User: The target is a DUF6406 domain-containing protein from Actinomadura, possibly a single domain of it: MAVHNVVLQRNMQRQTEYARFMAPHARDTGDPRGPEVTLVTVVNGDENRHVLHRGDRFSVGEETWQVDRAELIGDTDWAVYLNRVA

The starting binder is a nanobody, numbered sequentially like the target: QVQLQESGGGLVQAGGSLRLSCAASGRTSSIYNMGWFRQAPGKEREFVAAVEWRDGVEYNADSVKGRFTISRDNAKNTVSLQMNSLKPEDTAVYYCAASLGNGFFPRSLDYWGQGTQVTVSS

Co-folded model of the target and the binder:
Amino acid sequence: MAVHNVVLQRNMQRQTEYARFMAPHARDTGDPRGPEVTLVTVVNGDENRHVLHRGDRFSVGEETWQVDRAELIGDTDWAVYLNRVA
Amino acid sequence: QVQLQESGGGLVQAGGSLRLSCAASGRTSSIYNMGWFRQAPGKEREFVAAVEWRDGVEYNADSVKGRFTISRDNAKNTVSLQMNSLKPEDTAVYYCAASLGNGFFPRSLDYWGQGTQVTVSS
């Protein structure tokens, strides 16, 4: 399947009609699933914080999303790959 | 196979506004993302704003949120960057860029414009 990942990098915000997505923090905790990611979503003014690893799912309004993976880039940057699963 | 042509740079006083435009030509149906980077003297290029070409989803750097607005016109294969409340630290060469895949890392971008100078004086 051609994977239509959404990529969130440090210092950027993704804005749709319904939601804003941010990945303000990521770090290596030694977890075998890879880096721990803090995601922040805003839906209708409601801010929610999620602490996630690869494979974890989270809700954005009526949508269900999953962390495909996260990568740490150098000492200070990261990228988080997300898929909508429902 | 994609050519990018930029316009709209210039000199402006702090607090002022500028609008940059970038027109894409060639095999534009392959574009996945299109947007803007900037490079100040002595610094690395940094992401400014981008739009997903098909769905119109917008991405903005934290440093320009609320001040810069990216927009697209798919009929004209253009993106524009409206820059308001400009500050001296916005002074840079602004580059239009396009990717054929997801992500907005400089290494992942397939096409770049020539750059246009934006200078914000205090």
């Amino acid at each position: 399947m051609a994977v239509h990942n959404v990529v969130l990098q440090r210092n950027m915000q993704r804005q749709t009609e319904y939601a804003r997505f941010m990945a303000p923090h990521a770090r290596d905790t030694g977890d075998p699933r890879g880096p721990e990611v803090t995601l922040v979503t805003v839906v209708n003014g409601d801010e929610n914080r999620h602490v996630l690893h690869r494979g974890d799912r989270f809700s954005v309004g009526e949508e269900t999303w999953q962390v495909d993976r996260a990568e740490l880039i150098g000492d200070t940057d990261w990228a988080v790959y997300l898929n909508r699963v429902a | 196979q994609v050519q990018l042509q930029e316009s709209g740079g210039g000199l402006v006083q702090a607090g002022g506004s500028l609008r940059l435009s970038c027109a894409a030509s060639g095999r534009t149906s392959s574009i996945y993302n299109m947007g803007w980077f900037r490079q100040a003297p002595g610094k690395e290029r940094e992401f400014v704003a981008a739009v997903e070409w098909r769905d119109g989803v917008e991405y903005n750097a934290d440093s320009v949120k609320g001040r810069f607005t990216i927009s697209r016109d798919n009929a004209k294969n253009t993106v524009s960057l409206q820059m308001n409340s400009l500050k001296p630290e916005d002074t840079a060469v602004y580059y239009c860029a396009a990717s054929l895949g997801n992500g907005f890392f400089p290494r992942s971008l397939d096409y770049w414009g020539q750059g246009t100078q934006v200078t914000v004086s205090s």

Model: All structures and effects here are computed predictions, and no experiment confirms them.

User: What would you expect from Tyr59Trp in the binder?

Model: Expect far weaker binding, so the starting design remains the reference. Tyr59, in CDR2, rests against the target's Met12 and Arg14 and hydrogen-bonds to Arg14. With tryptophan, no reliable complex is predicted. The larger ring lacks the hydroxyl and may fit this site poorly.

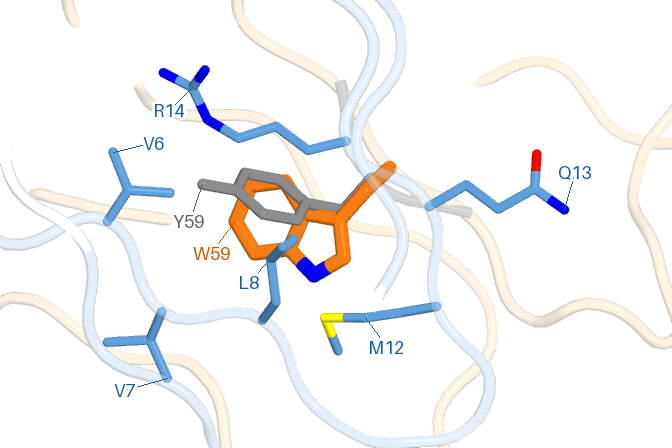
Tyr59Trp overlaid on the reference pose near target Met12, Gln13 and Arg14, with the old side chain gray, the new one orange and target residues blue. Only one of the repeated predictions is pictured each time, with dashes for its possible hydrogen bonds; the description keeps to bonds found in a majority of the models.

User: I'm curious whether Val57His holds the target more firmly than the reference does.

Model: No, far less firmly in the prediction, and it is dropped. Val57, also in CDR2, lies against the target's Arg14 and Thr16, whereas the histidine variant finds no dependable placement. A polar ring may be a poor replacement for that nonpolar contact.

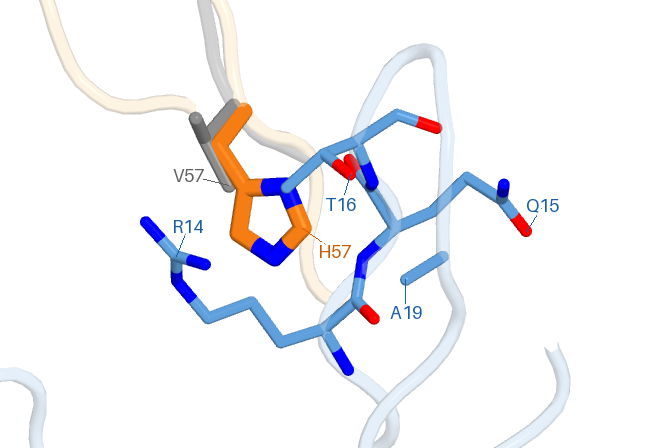
Val57His overlaid on the reference pose near target Arg14, Gln15 and Thr16.

User: What does Glu58Arg do to affinity?

Model: It raises predicted affinity greatly, and this becomes the reference. Both glutamate and arginine at this CDR2 position form a backbone-to-backbone hydrogen bond with the target's Gln15, so the contacts don't explain the gain. Reversing the charge may help over a longer range.

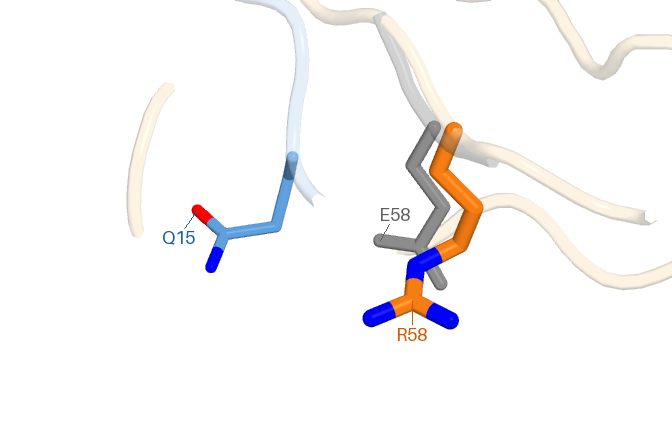
Glu58Arg beside target Gln15.

User: What should I expect from Tyr32Ser + Tyr59Asn + Gly103Phe?

Model: Expect much weaker binding, so the reference stands. In it, Tyr32 of CDR1 grazes the target's Asn5, Gly103 of CDR3 brushes Val7 and Gln9, and Tyr59 holds Arg14. The variant has no trustworthy bound structure. Losing the ring at 59 is a plausible cause, but the substitutions cannot be separated.

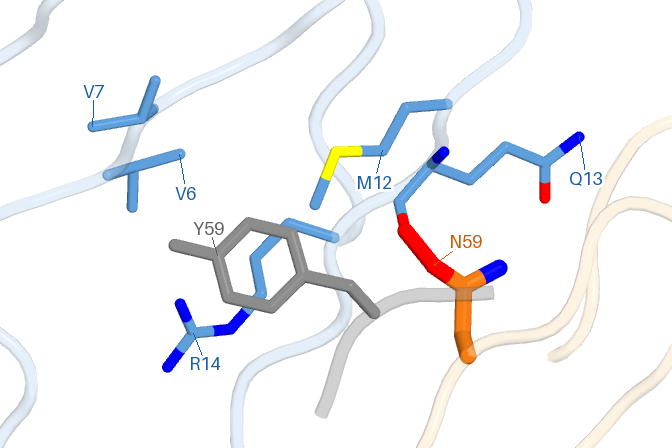
Tyr59Asn near target Met12, Gln13 and Arg14.

User: Does Tyr59Arg + Phe104Tyr + Phe105Tyr bind more firmly than the reference?

Model: No, it is predicted to bind far less firmly, with no settled pose, and is discarded. Besides replacing Tyr59, it alters two CDR3 rings. Phe104 touches the target's Gln9 and Met12 and makes a backbone hydrogen bond to Gln9, while Phe105 meets Gln9, Ile73 and Asp77. Added hydroxyls could be costly to bury, though the arginine could equally be responsible.

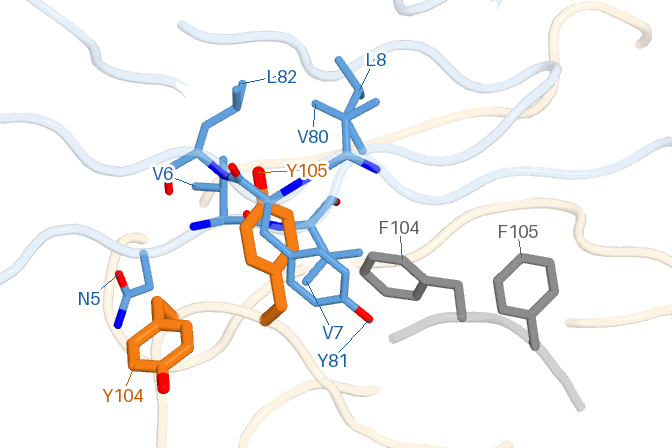
Phe104Tyr and Phe105Tyr overlaid on the reference pose near target Val7, Leu8 and Tyr81.

User: How does Leu109Phe affect affinity?

Model: Predicted affinity rises sharply, making this the reference, with Arg58 retained. Neither side chain at this CDR3 position touches the target consistently. Elsewhere, the binder's Tyr59 regains contact with target Met12, and its Glu52 loses a salt bridge to target Arg14. The phenylalanine may support the loop's shape, but the contacts offer no direct explanation.

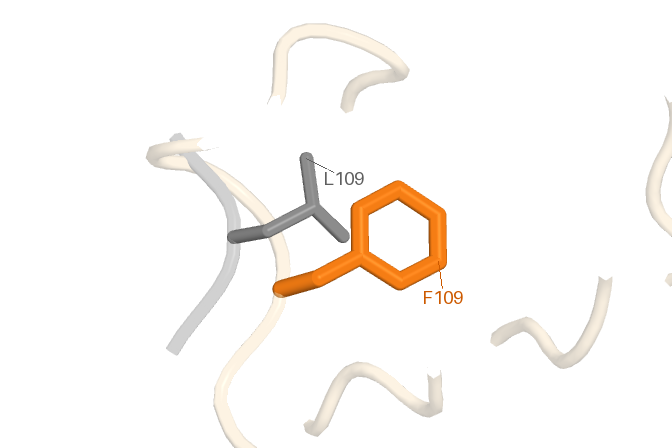
Leu109Phe, with no target residue close enough to be drawn.

User: What would you expect if Gly103Arg were applied?

Model: Expect weaker binding, so glycine stays. It only skims the target's Val7 and Gln9. Arginine reaches further, forming a salt bridge with target Glu71 and a hydrogen bond to Tyr81, while the binder's Tyr32 comes against target His4. However, it also approaches the target's positively charged Arg69. That repulsion, or the loss of glycine's backbone freedom, may outweigh the new bonds.

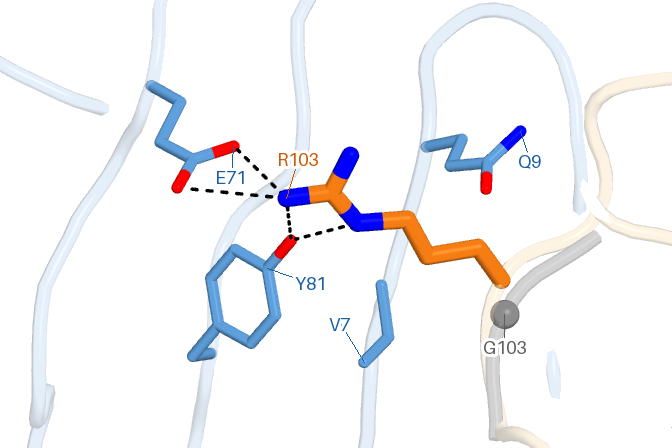
Gly103Arg near target Val7, Gln9, Glu71 and Tyr81.

User: I'd like to know whether Asn102Ile tightens the hold on the target.

Model: No, the predicted hold is about as firm, and the reference is unchanged. Asn102 in CDR3 leans on the target's Val7, whereas isoleucine leans on Tyr81, and the binder's Glu52 recovers its salt bridge to target Arg14. This looks like an even exchange of contacts.

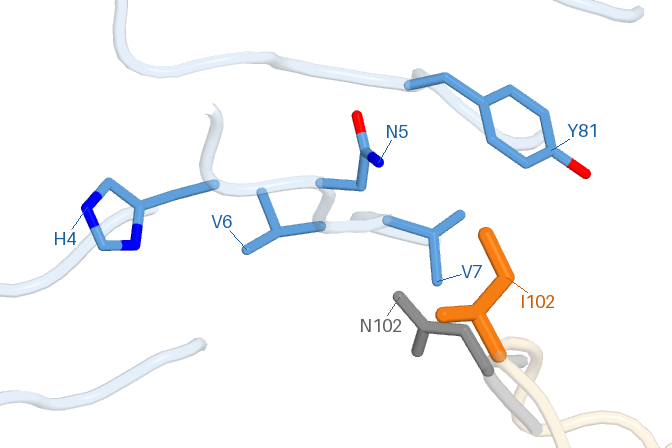
Asn102Ile near target Asn5, Val7 and Tyr81.

User: What does Tyr32His + Val57Leu + Phe105Met do to affinity?

Model: It lowers predicted affinity steeply and is set aside. In the reference, Tyr32 grazes the target's Asn5, Val57 meets Arg14 and Thr16, and Phe105 covers Gln9 and Ile73. The variant yields no credible complex. Flexible methionine may replace a flat ring poorly, but no single substitution can be blamed.

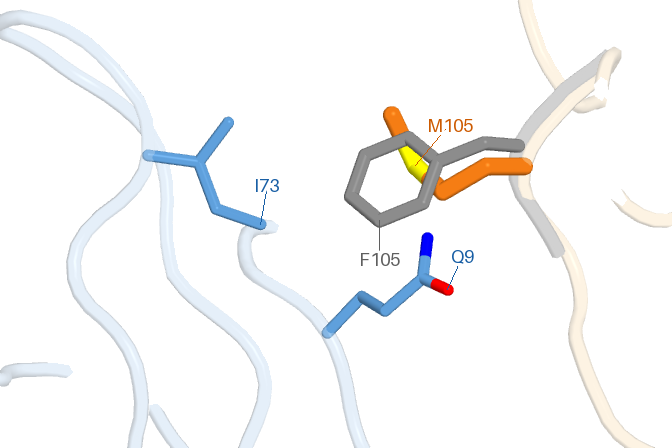
Phe105Met overlaid on the reference pose near target Gln9 and Ile73.

User: What would you expect from Val57Ile + Tyr59Glu + Phe104Gly?

Model: Expect far weaker binding, with no reliable placement, so the reference stays. Isoleucine is a modest change beside the target's Arg14 and Thr16. The other substitutions remove the Tyr59 ring from target Met12 and Arg14, and the Phe104 ring from Val7, Gln9 and Met12. Stripping both from around Met12 probably matters, though this trial cannot show it.

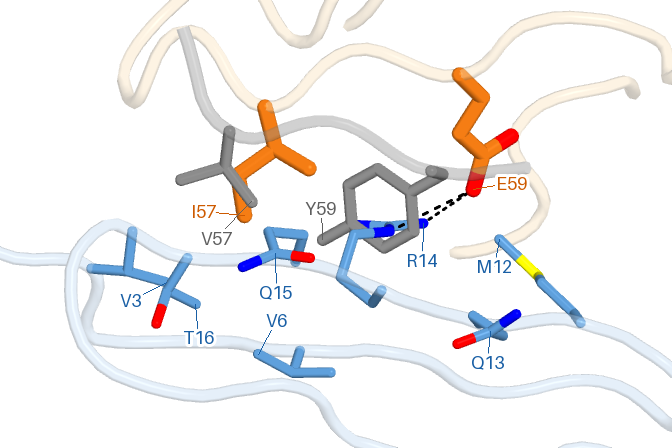
Val57Ile and Tyr59Glu near target Met12, Arg14 and Thr16.

User: Is the target bound more firmly with Phe104Thr alone?

Model: No, far less firmly by prediction, so Phe104 is kept. The variant has no convincing pose. Threonine could in principle still make the backbone hydrogen bond to the target's Gln9, which suggests that the ring's spread across Val7, Gln9 and Met12 is what counts.

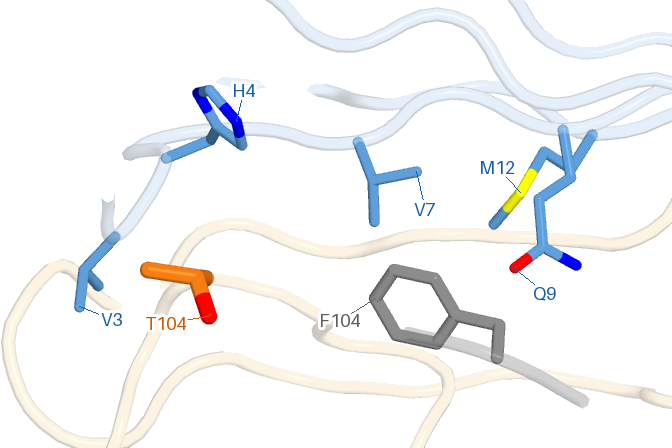
Phe104Thr overlaid on the reference pose near target Val7, Gln9 and Met12.

User: What does Gly103His do to affinity?

Model: It lowers predicted affinity and is not adopted. In place of glycine's faint contact with the target's Val7 and Gln9, histidine lies against Tyr81 and hydrogen-bonds to it. Like arginine, it adds contacts yet fares worse, so the shared problem may be bulk or lost flexibility in the loop.

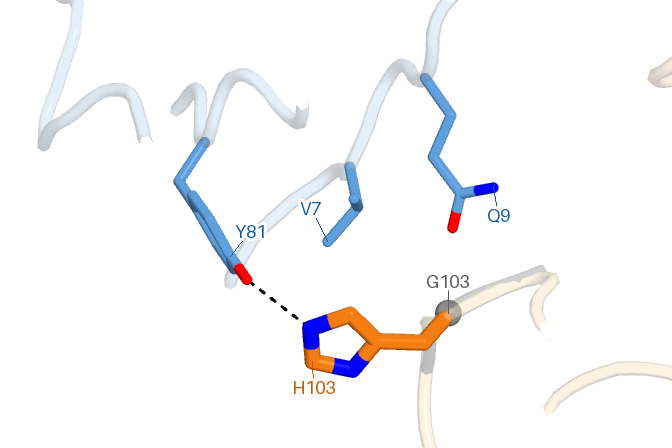
Gly103His near target Val7, Gln9 and Tyr81.

User: What should I expect from Tyr32Asn + Val57Phe + Arg58His?

Model: Expect weaker binding, leaving the reference in place. Asn32 gives up the light touch on the target's Asn5. Phe57 meets Thr16 and Glu17 instead of Arg14 and Thr16, and His58 keeps the backbone bond to Gln15 while also resting against it. The binder's Glu52 pairs with target Arg14 again. A ring at 57 can evidently be accommodated, but the source of the loss is unresolved.

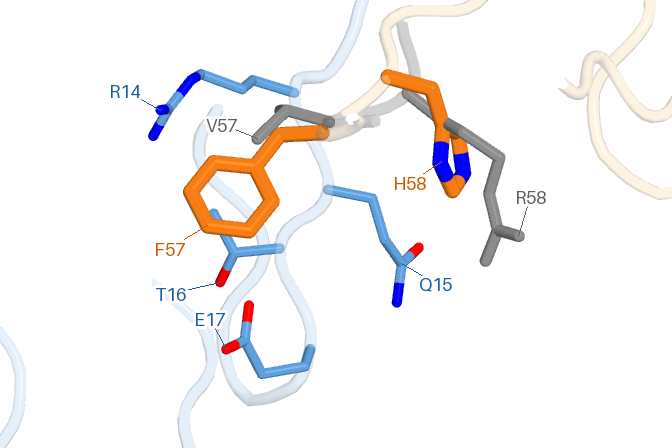
Val57Phe and Arg58His near target Arg14, Gln15, Thr16 and Glu17.

User: I'm curious whether Val57Tyr + Arg58Tyr + Phe104Ser grips more firmly.

Model: No, the modelled grip is far weaker, and none of these is carried forward. CDR2 stays engaged: Tyr57 meets the target's Arg14 and Thr16, Tyr58 keeps the backbone bond to Gln15 and lies against it, and Glu52 bridges to Arg14. But Ser104 has no lasting contact, and the binder's Tyr59, Asn102 and Phe105 lose touch with target Met12, Val7 and Gln9, respectively. The pattern suggests that CDR3 loosens.

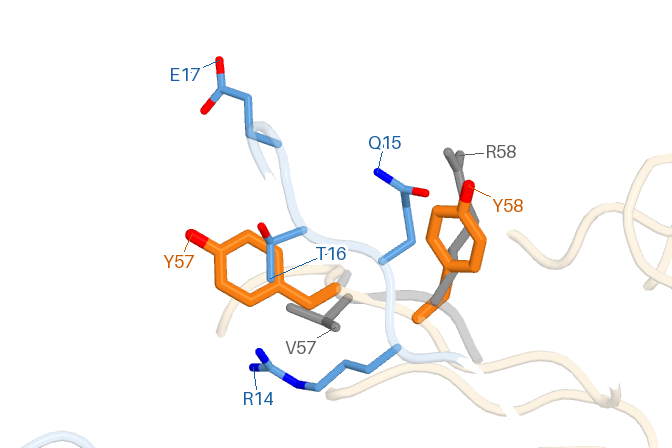
Val57Tyr and Arg58Tyr near target Arg14, Gln15, Thr16 and Glu17.

User: What does Phe104Ser do on its own?

Model: It lowers predicted affinity drastically, leaving no dependable complex, and is dropped. Serine, like threonine, is presumably too small and polar to cover the target's Val7, Gln9 and Met12. This substitution could be enough to account for the previous trial's loss.

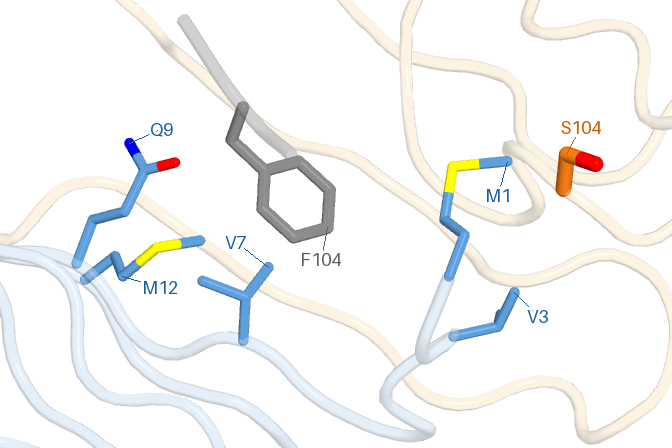
Phe104Ser overlaid on the reference pose near target Val7, Gln9 and Met12.

User: What would you expect from Phe105Leu?

Model: Expect weaker binding, so Phe105 stays. Its ring sits against the target's Gln9 and Ile73, which leucine only just reaches. Being hydrophobic seems insufficient here without the ring's length and flat surface.

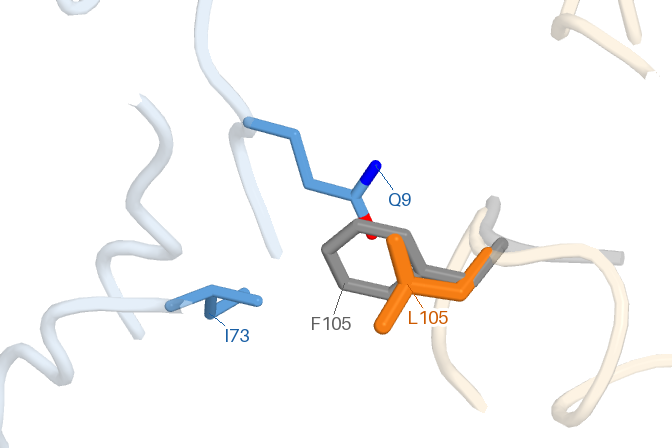
Phe105Leu near target Gln9 and Ile73.

User: Does Tyr32Arg + Asn102Asp + Asp110Asn leave the target bound more firmly?

Model: Yes, more firmly in the prediction, and it becomes the reference. Where Tyr32 grazed the target's Asn5, Arg32 hydrogen-bonds to that residue's backbone and lies against His4. Asp102 keeps asparagine's contact with target Val7, adds contact with His4 and Asn5, and hydrogen-bonds to His4 and the Asn5 backbone. Position 110 in CDR3 has no steady contact either way. The binder's Glu52 regains its salt bridge to target Arg14, while Phe104 stops leaning on Gln9 but keeps its backbone bond there. The polar bonds near the target's N-terminus plausibly explain the gain, though the credit belongs to the set.

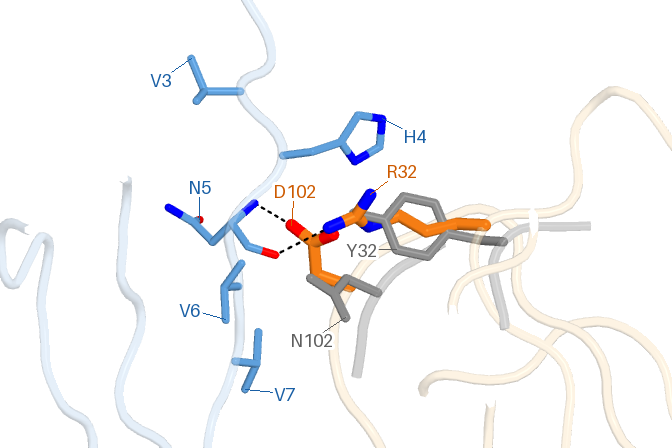
Tyr32Arg and Asn102Asp near target His4, Asn5 and Val7.

User: What does Tyr59Arg alone do to affinity?

Model: It lowers predicted affinity severely, with no reliable pose, and the reference stands. Tyrosine lies against the target's Met12 and Arg14 and hydrogen-bonds to Arg14. Arginine removes the ring and would put a positive charge beside another. Since tryptophan also fares badly, the site seems to need tyrosine's particular shape and polarity.

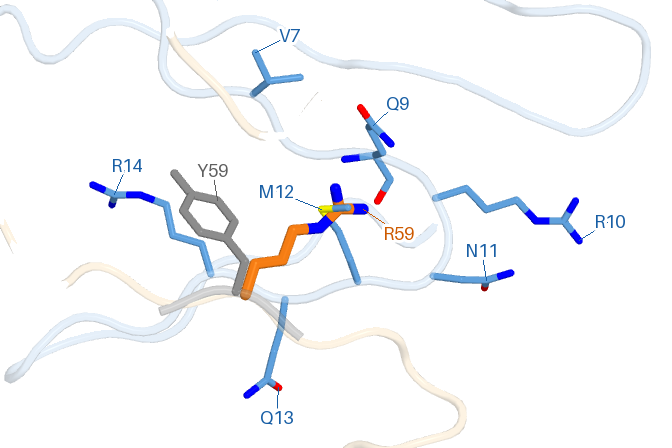
Tyr59Arg overlaid on the reference pose near target Met12, Gln13 and Arg14.

User: Which design is best overall, and what does this target want from a binder?

Model: The best carries Tyr32Arg + Glu58Arg + Asn102Asp + Leu109Phe + Asp110Asn. It has a confidently modelled interface and is predicted to bind far better than the start: QVQLQESGGGLVQAGGSLRLSCAASGRTSSIRNMGWFRQAPGKEREFVAAVEWRDGVRYNADSVKGRFTISRDNAKNTVSLQMNSLKPEDTAVYYCAASLGDGFFPRSFNYWGQGTQVTVSS

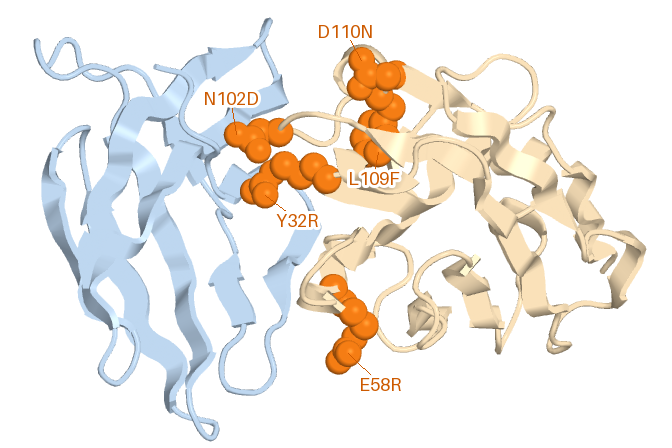
The whole final complex, with the target pale blue, the binder pale orange and side chains that differ from the start as orange spheres.

The predictions favor a binder that follows the target's stretch from Asn11 to Thr16, with backbone hydrogen bonds from binder Asp62, Asn60 and Arg58 to target Asn11, Gln13 and Gln15. Around these, they favor keeping Tyr59 against target Met12 and Arg14, and nonpolar Val57 against Arg14 and Thr16. The binder's framework Phe47 also meets Met12, and its Glu52 pairs with Arg14, though neither is varied here.

In CDR3, they favor phenylalanine at 104, against target Met12, and at 105, against Gln9, Ile73 and Ala79, with a small, flexible glycine at 103. Arg32 and Asp102, introduced together with Asn110, supply hydrogen bonds to the target's His4 and Asn5. Arginine at 58 and phenylalanine at 109 each bring large predicted gains without any new contact of their own.

The predictions argue against replacing Tyr59, putting histidine at 57, shrinking either CDR3 ring at 104 or 105, and adding bulk at 103, even when it makes new bonds.